Q: What is the target, and where does the antibody sit on it?

A: It is a nucleotidyltransferase from unclassified Betaproteobacteria. The binder, an antibody Fv, is modelled against helices near the two ends of the target's sequence and against its C-terminal tail. All structures and binding effects here are predicted by computation, not measured.

Q: The target sequence is: MSERDVLYLEHILEAIVAIERYTAGGRDAFFADDMIQSAVIRQLEIVGEAVKNLSVDLVSRETAVPWKQAARTRDLLIHGYFRIDLDIVWNIVAHELTPLRENVRRILGASR

The starting Fv is: VH: DVQLQESGPSLVKPSQTLSLTCSVTGDSVSSVPWSWIRKFPGNRLEYMGFVYISGGTYYNPSLKSRISITRDTSKNQYYLDLNSVTTEDTATYYCANFNLDYWGQGTLVTVSA VL: DIVLTQSPATLSVTPGNSVSLSCRASQSVKSDLHWYQQKSHESPRLLIKYASRLESGIPSRFSGSGSGTDFTLSINSVETEDFGMYFCQQDLQLIPTFGGGTKLEIK

Modelled complex:
Amino acid sequence: MSERDVLYLEHILEAIVAIERYTAGGRDAFFADDMIQSAVIRQLEIVGEAVKNLSVDLVSRETAVPWKQAARTRDLLIHGYFRIDLDIVWNIVAHELTPLRENVRRILGASR
Amino acid sequence: DVQLQESGPSLVKPSQTLSLTCSVTGDSVSSVPWSWIRKFPGNRLEYMGFVYISGGTYYNPSLKSRISITRDTSKNQYYLDLNSVTTEDTATYYCANFNLDYWGQGTLVTVSA
Amino acid sequence: DIVLTQSPATLSVTPGNSVSLSCRASQSVKSDLHWYQQKSHESPRLLIKYASRLESGIPSRFSGSGSGTDFTLSINSVETEDFGMYFCQQDLQLIPTFGGGTKLEIK
Repeated sequence: MSERDVLYLEHILEAIVAIERYTAGGRDAFFADDMIQSAVIRQLEIVGEAVKNLSVDLVSRETAVPWKQAARTRDLLIHGYFRIDLDIVWNIVAHELTPLRENVRRILGASR
Repeated sequence: DVQLQESGPSLVKPSQTLSLTCSVTGDSVSSVPWSWIRKFPGNRLEYMGFVYISGGTYYNPSLKSRISITRDTSKNQYYLDLNSVTTEDTATYYCANFNLDYWGQGTLVTVSA
Repeated sequence: DIVLTQSPATLSVTPGNSVSLSCRASQSVKSDLHWYQQKSHESPRLLIKYASRLESGIPSRFSGSGSGTDFTLSINSVETEDFGMYFCQQDLQLIPTFGGGTKLEIK
């Protein structure tokens, strides 16, 4: 695993942990507070960007990790004429971050 | 097989720095993140902090001004320094990997005059 | 901080009977809740990852359940080697926290 992959994985983990902290108040709090919404969207952009910069070797080796789903938020945010759908954002927070966090912890903690 | 072993003094005077070493065998100290945890009298566990693969550190906010975790890849060791100790720092100190599935045996450090 | 509250503090059981240990989180930890056993003069031993995933080498009489804020560790047909302390731990945060523990002792 390259030094760049390590840094991107560490950044992914920290971004996910930040999202979990921002959304600790639950779904209703997320939809009621545009500051929480903006903070979460920023961290998802960081996650998607970092995932897209992971090496092909890492991504092809770790076939069980949903890398493509994790990267999609960067594509949505970069595509300047799509409105960000907060229901999609919340669905990512509620259902998609857990497997990514588990796998990133496993990859970072795996013996080499 | 990964093995972790703590070493260092068993007695430290108040206001001094508590310094511990964790010796790692079966893995490289630079290939995974590594942690320090302590267990107080009365069975309370406190996670102290860890060092990333990149060498960056992340500390428990309750200890942030006093704690330092470092490593030496040539010796395959990582270290805990806890500054300005008081009797409240008396605990059994453990080294462990990032995901807390490998722990050292623990070392009791007593802080007393 | 996410506070983990374990109950009961002490649980007395006759070997052969089954028990359940509770861990409640002050806020959702999703499934990022792990269980450890610690016997006297030993280091903690990981039993269950992610609420319900039994670690390799842990007897099948141990099981875990729950998500969010309420979690349970179950031991079917307690054996004499099972007596000791049990801790839950969350790592939804980068700095994990531990529960206060449940002591399992012979009745």

How are residues and variants described?

A: Binder residues carry HC or LC, for heavy or light chain, and unprefixed residues are the target's. Numbering is sequential along each chain. Each variant is compared with the template, the best design so far, which at first is the starting Fv.

Q: What does HC I53L do?

A: It is computed to be strongly unfavorable. In CDR-H2, HC I53 rests against the target's V6 and L108, while its backbone hydrogen bonds to E10. With leucine, no reliable binding arrangement emerges. Both side chains are hydrophobic and equal in size, so the position of the branch probably matters.

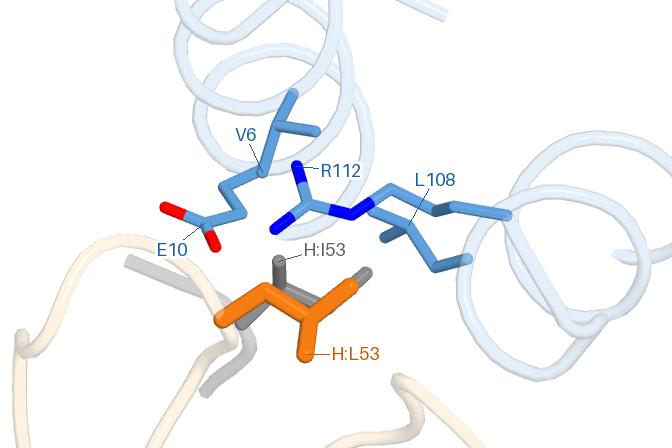
HC I53L near target V6, E10, L108 and R112, with the old side chain gray, the new one orange and target residues blue. Here and below, any dashes link polar atoms that lie close in one sampled model; the discussion ignores those that don't recur across predictions.

Q: And LC L92V, in CDR-L3?

A: This variant is computed to be highly unfavorable. Leucine lies against the target's E20, and so does the shorter valine, so the contacts do not explain the loss.

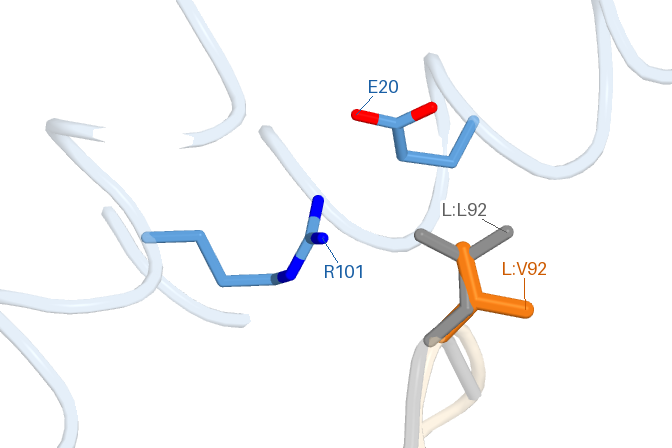
LC L92V beside target E20 and R101.

Q: What happens with LC D32Q?

A: The effect is computed to be very unfavorable. LC D32, in CDR-L1, forms a salt bridge with R101 but also sits near the like-charged E102. Glutamine removes the charge, and the Fv has no dependable placement. The attraction may be worth more than relief from the repulsion.

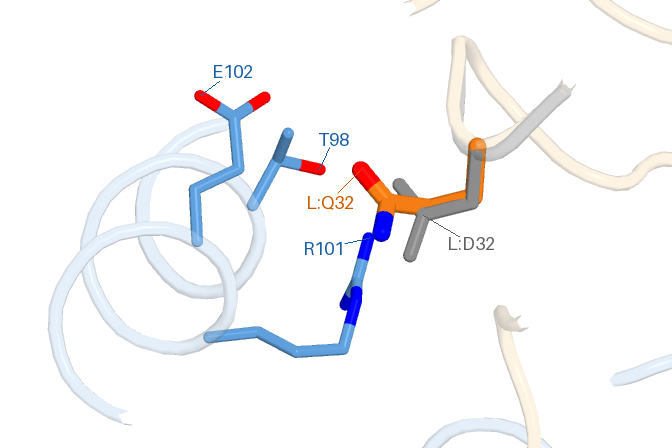
LC D32Q laid onto the template's pose, with target T98, R101 and E102.

Q: How does HC G26A fare?

A: It is computed to be unfavorable by a wide margin. This CDR-H1 glycine only grazes S111, yet alanine leaves the complex uncertain. That contact explains little; perhaps the loop needs a backbone shape that glycine adopts more easily.

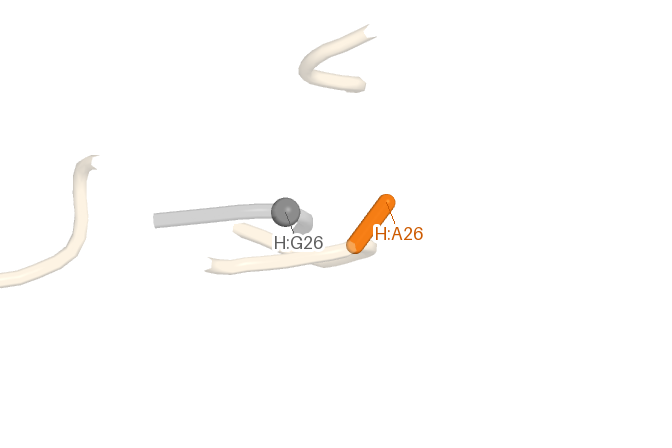
HC G26A, with no target residue close enough to draw.

Q: What about LC D32S?

A: Serine is also computed to be strongly unfavorable. It cannot reproduce the salt bridge to R101, and no convincing pose is found. With both a short and a long neutral side chain faring badly, the missing negative charge is the likely cause.

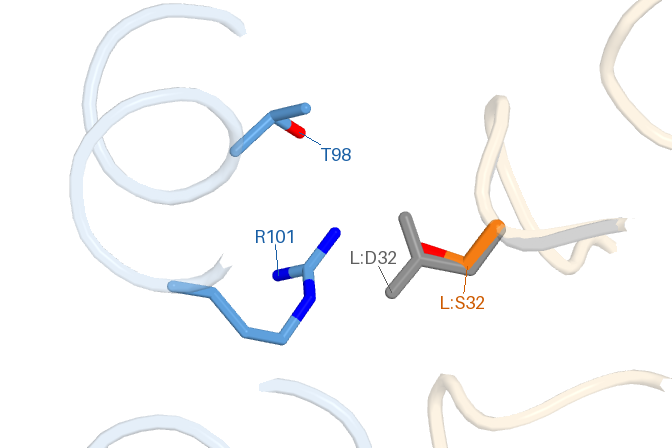
LC D32S laid onto the template's pose, near target T98 and R101.

Q: What if HC V32A, HC S54L and HC F98V come together?

A: The combination is computed to be highly unfavorable. In the template, HC V32 touches G109, HC S54 hydrogen bonds to E10 through backbone and side chain, and HC F98 in CDR-H3 lies against L13 and R105. The variant gives up a hydroxyl and an aromatic ring and has no settled pose, but no single substitution can be blamed.

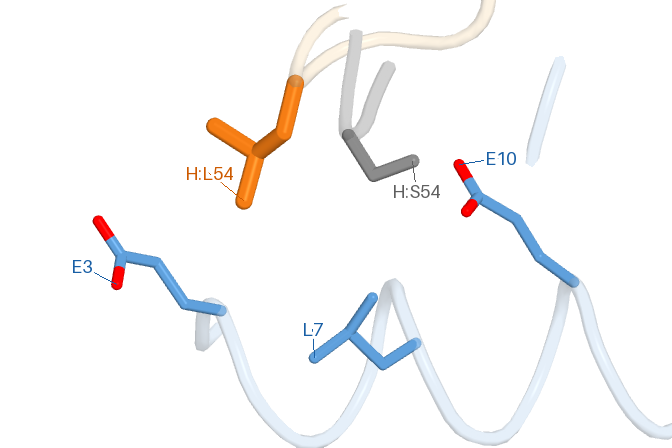
HC S54L laid onto the template's pose, with target E3, L7 and E10.

Q: How does LC L92F compare with the template?

A: It is computed to be very unfavorable. Where leucine meets E20, phenylalanine yields no trustworthy complex. Since the smaller valine also loses, the position seems to suit leucine's particular shape.

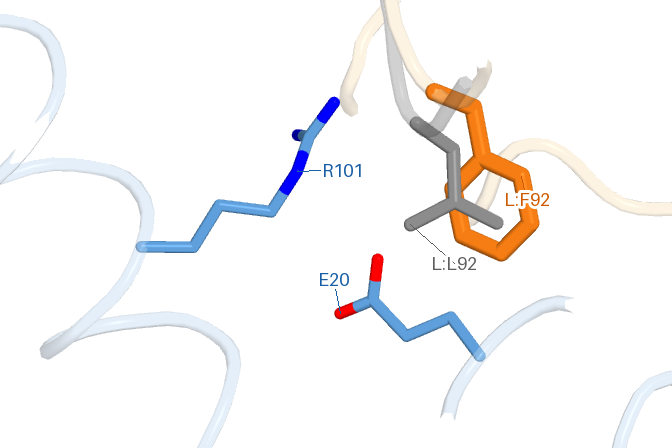
LC L92F beside target E20 and R101.

Q: And LC Y50R with LC D91E and LC L94Y?

A: This set is computed to be strongly unfavorable. In the template, LC Y50 leans on E102, LC D91 forms a salt bridge with R105, and LC L94 covers the hydrophobic L13 and V17. The variant docks differently. LC R50 hydrogen bonds to the backbone of target N53 and touches S55 and V56, LC E91 pairs with R4 and hydrogen bonds to Y8, and LC Y94 lies against E3 and L7. Plausible new contacts need not make a better design.

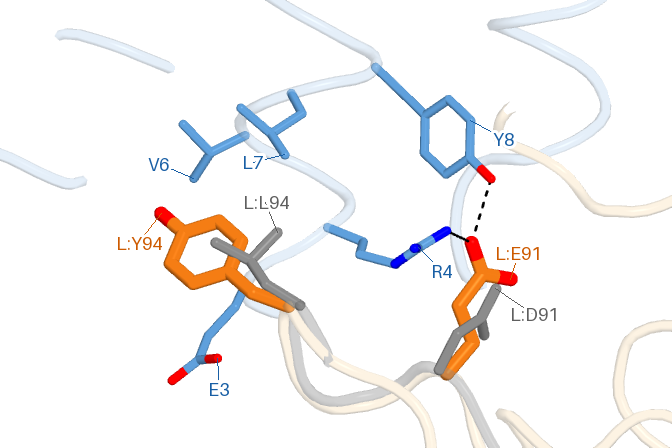
LC L94Y and LC D91E near target E3, R4, L7 and Y8, with the template laid onto the variant's pose.

Q: What comes of HC I53V, HC S54D and HC F98V?

A: Their joint effect is computed to be highly unfavorable, with no clear placement of the Fv. The valines shrink side chains that meet V6 and L108, and L13 and R105, while aspartate puts a negative charge where serine bonds to the acidic E10. Poorer packing and repulsion could both contribute.

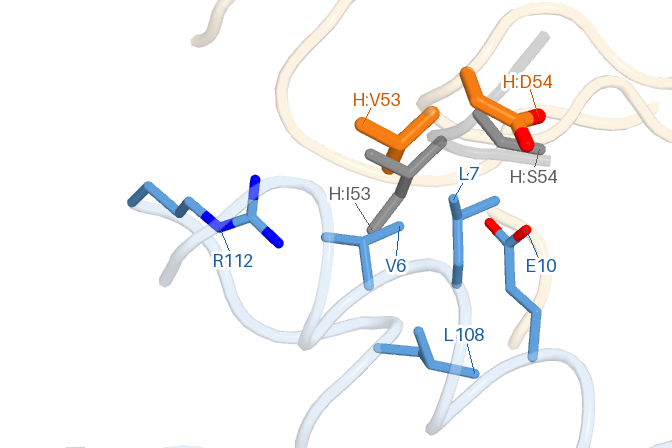
HC I53V and HC S54D laid onto the template's pose, near target V6, L7, E10 and L108.

Q: What does LC Y50R do alone?

A: By itself it is computed to be very unfavorable. The CDR-L2 tyrosine rests against E102, and although arginine could in principle pair with that acid, no reliable pose results. The flat ring may fit better than a flexible cation, especially as LC R53 already pairs with E102.

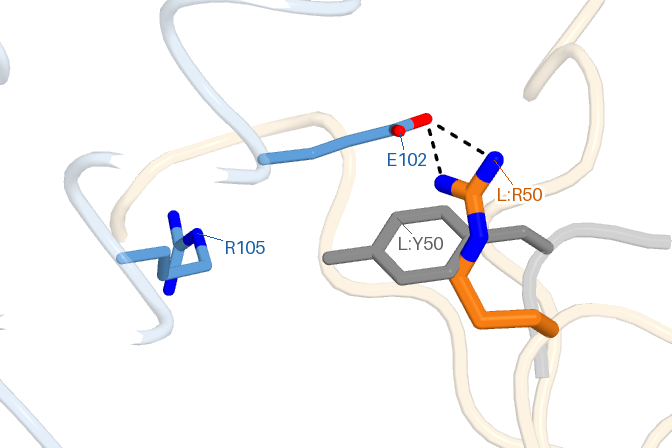
LC Y50R beside target E102 and R105.

Q: What about HC V32K?

A: This substitution is computed to be favorable, and the variant becomes the template. In CDR-H1, valine touches G109, whereas lysine reaches A110 as well. Elsewhere, HC P33 gains contact with L108 and G109, and HC N99 hydrogen bonds to the S111 backbone, while HC D27 loses S111 and HC S31 stops packing against R112. Lysine forms no salt bridge, so the benefit may come from its reach and a resettling around the helix end.

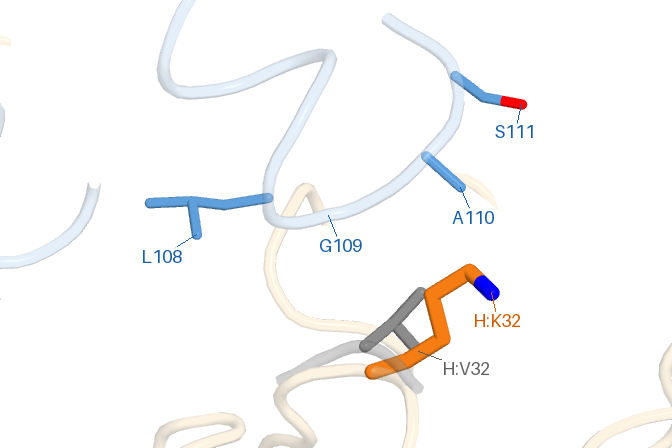
HC V32K with target L108, G109, A110 and S111.

Q: How does LC Q93G fare?

A: It is computed to be roughly neutral, so the template stays. This CDR-L3 glutamine only brushes V17, and glycine makes marginal contact with V17 and R105, suggesting that the side chain contributes little. The HC N99 bond to S111 and the packing of HC D101 against R112 are lost.

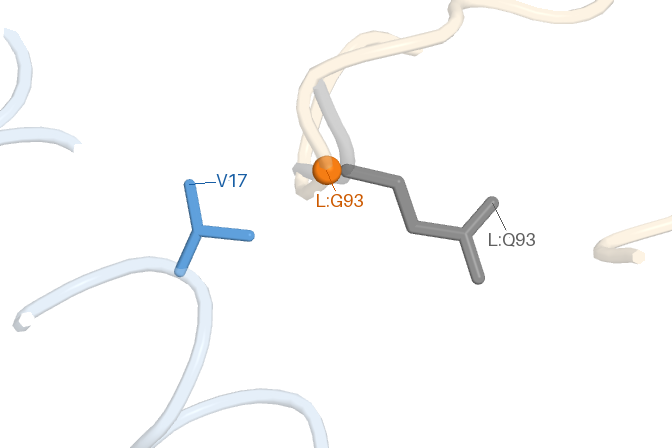
LC Q93G near target V17.

Q: And LC Q93G together with HC P33A and HC G56R?

A: That combination is computed to be favorable, and it is carried forward as the new template. HC P33 lies against L108 and G109, whereas HC A33 makes a backbone-to-backbone hydrogen bond with L108, plausibly using the amide hydrogen that proline lacks. HC G56 in CDR-H2 has no steady contact, but arginine there forms salt bridges with E10 and E14. LC G93 only skims V17, R101 and R105.

HC N97 also gains a hydrogen bond to the G109 backbone, and the backbones of LC D91 and LC L92 bond to R101. The contacts lost with LC Q93G alone are lost here too. Its neutrality alone points toward the HC substitutions, though their shares cannot be separated.

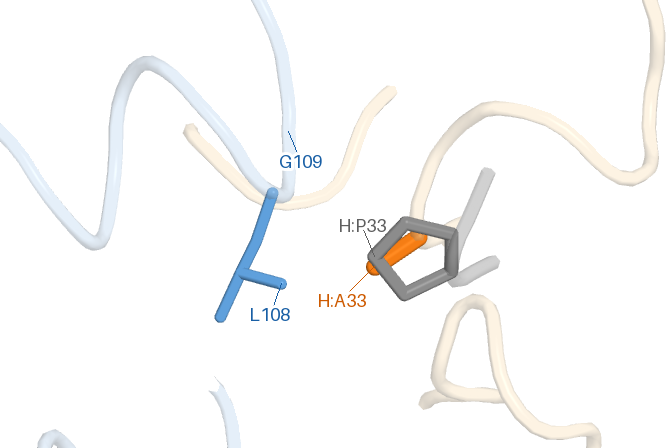
HC P33A beside target L108 and G109.

Q: What happens with HC Y102K, LC Y50S and LC L94K?

A: The result is computed to be strongly unfavorable, leaving the pose unresolved. In the template, HC Y102 lightly touches G109 through S111, LC Y50 meets E102 and R112, and LC L94 covers L13 and V17. Placing a charge on that hydrophobic patch or removing the LC Y50 ring could be costly, but neither is isolated here.

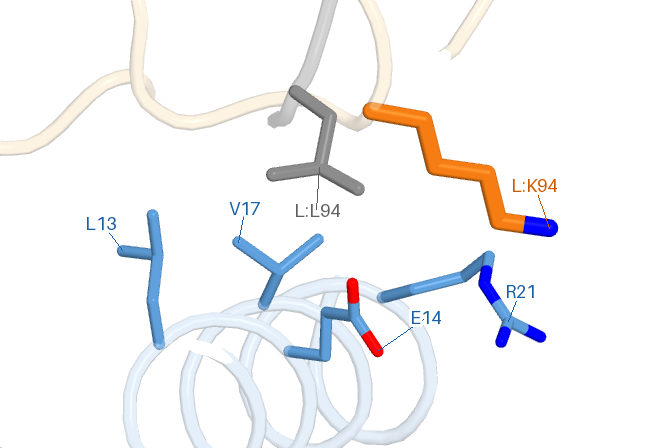
LC L94K laid onto the template's pose, with target L13, E14, V17 and R21.

Q: And HC N97H, HC F98Y and LC H34N?

A: This variant is computed to be highly unfavorable. In the template, HC N97 bonds to the G109 backbone, HC F98 sits against L13, R105 and G109, and LC H34 touches and hydrogen bonds to R112. No dependable complex emerges after the change. The larger HC side chains may crowd the helix end, or the shorter LC asparagine may miss R112.

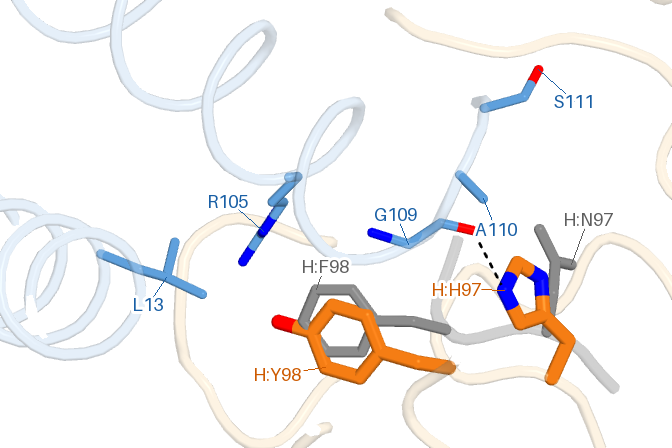
HC F98Y and HC N97H near target L13, R105, G109, A110 and S111.

Q: Which design is best overall?

A: The one carrying HC V32K, HC P33A, HC G56R and LC Q93G. It is computed to be far more favorable than the start, and its interface is predicted with confidence.

Its sequence is: VH: DVQLQESGPSLVKPSQTLSLTCSVTGDSVSSKAWSWIRKFPGNRLEYMGFVYISGRTYYNPSLKSRISITRDTSKNQYYLDLNSVTTEDTATYYCANFNLDYWGQGTLVTVSA VL: DIVLTQSPATLSVTPGNSVSLSCRASQSVKSDLHWYQQKSHESPRLLIKYASRLESGIPSRFSGSGSGTDFTLSINSVETEDFGMYFCQQDLGLIPTFGGGTKLEIK

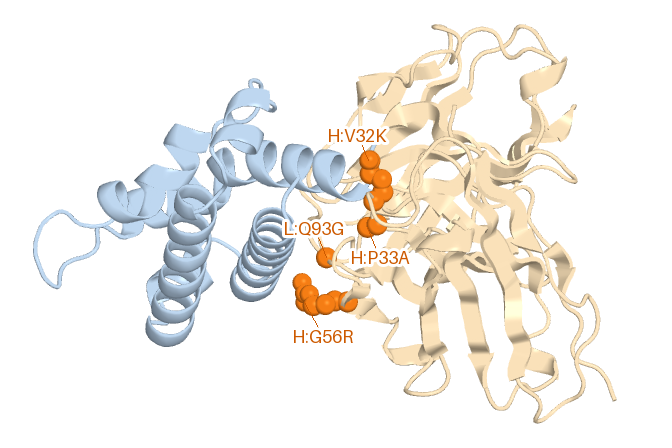
The whole final complex, with the target pale blue, the binder pale orange and side chains that differ from the start as orange spheres.

Q: What does this target want from a binder?

A: The predictions favor closely fitted hydrophobic side chains: HC I53 against V6 and L108, HC F98 against L13 and R105, and LC L94 over L13 and V17. Leucine at LC 92 and tyrosine at LC 50 are also preferred to the alternatives tried.

Around these, they favor complementary charges, with LC D32 facing R101, LC D91 facing R105 and R112, HC R56 facing E10 and E14, LC K30 facing E20, and LC R53 facing E102. The hydroxyls of HC Y52 and HC S54 bond to E14 and E10, respectively. At the helix end and tail, the favored design offers a long lysine at HC 32, an available backbone amide at HC 33, and hydrogen bonds from HC N97, HC N99 and LC H34. Several of these roles rest on modelled contacts or grouped substitutions only.

The predictions argue against neutralizing LC D32, replacing HC G26 with alanine, or reshaping the fitted side chains, even conservatively. Less directly, they discourage an acid next to E10 or a charge over L13 and V17.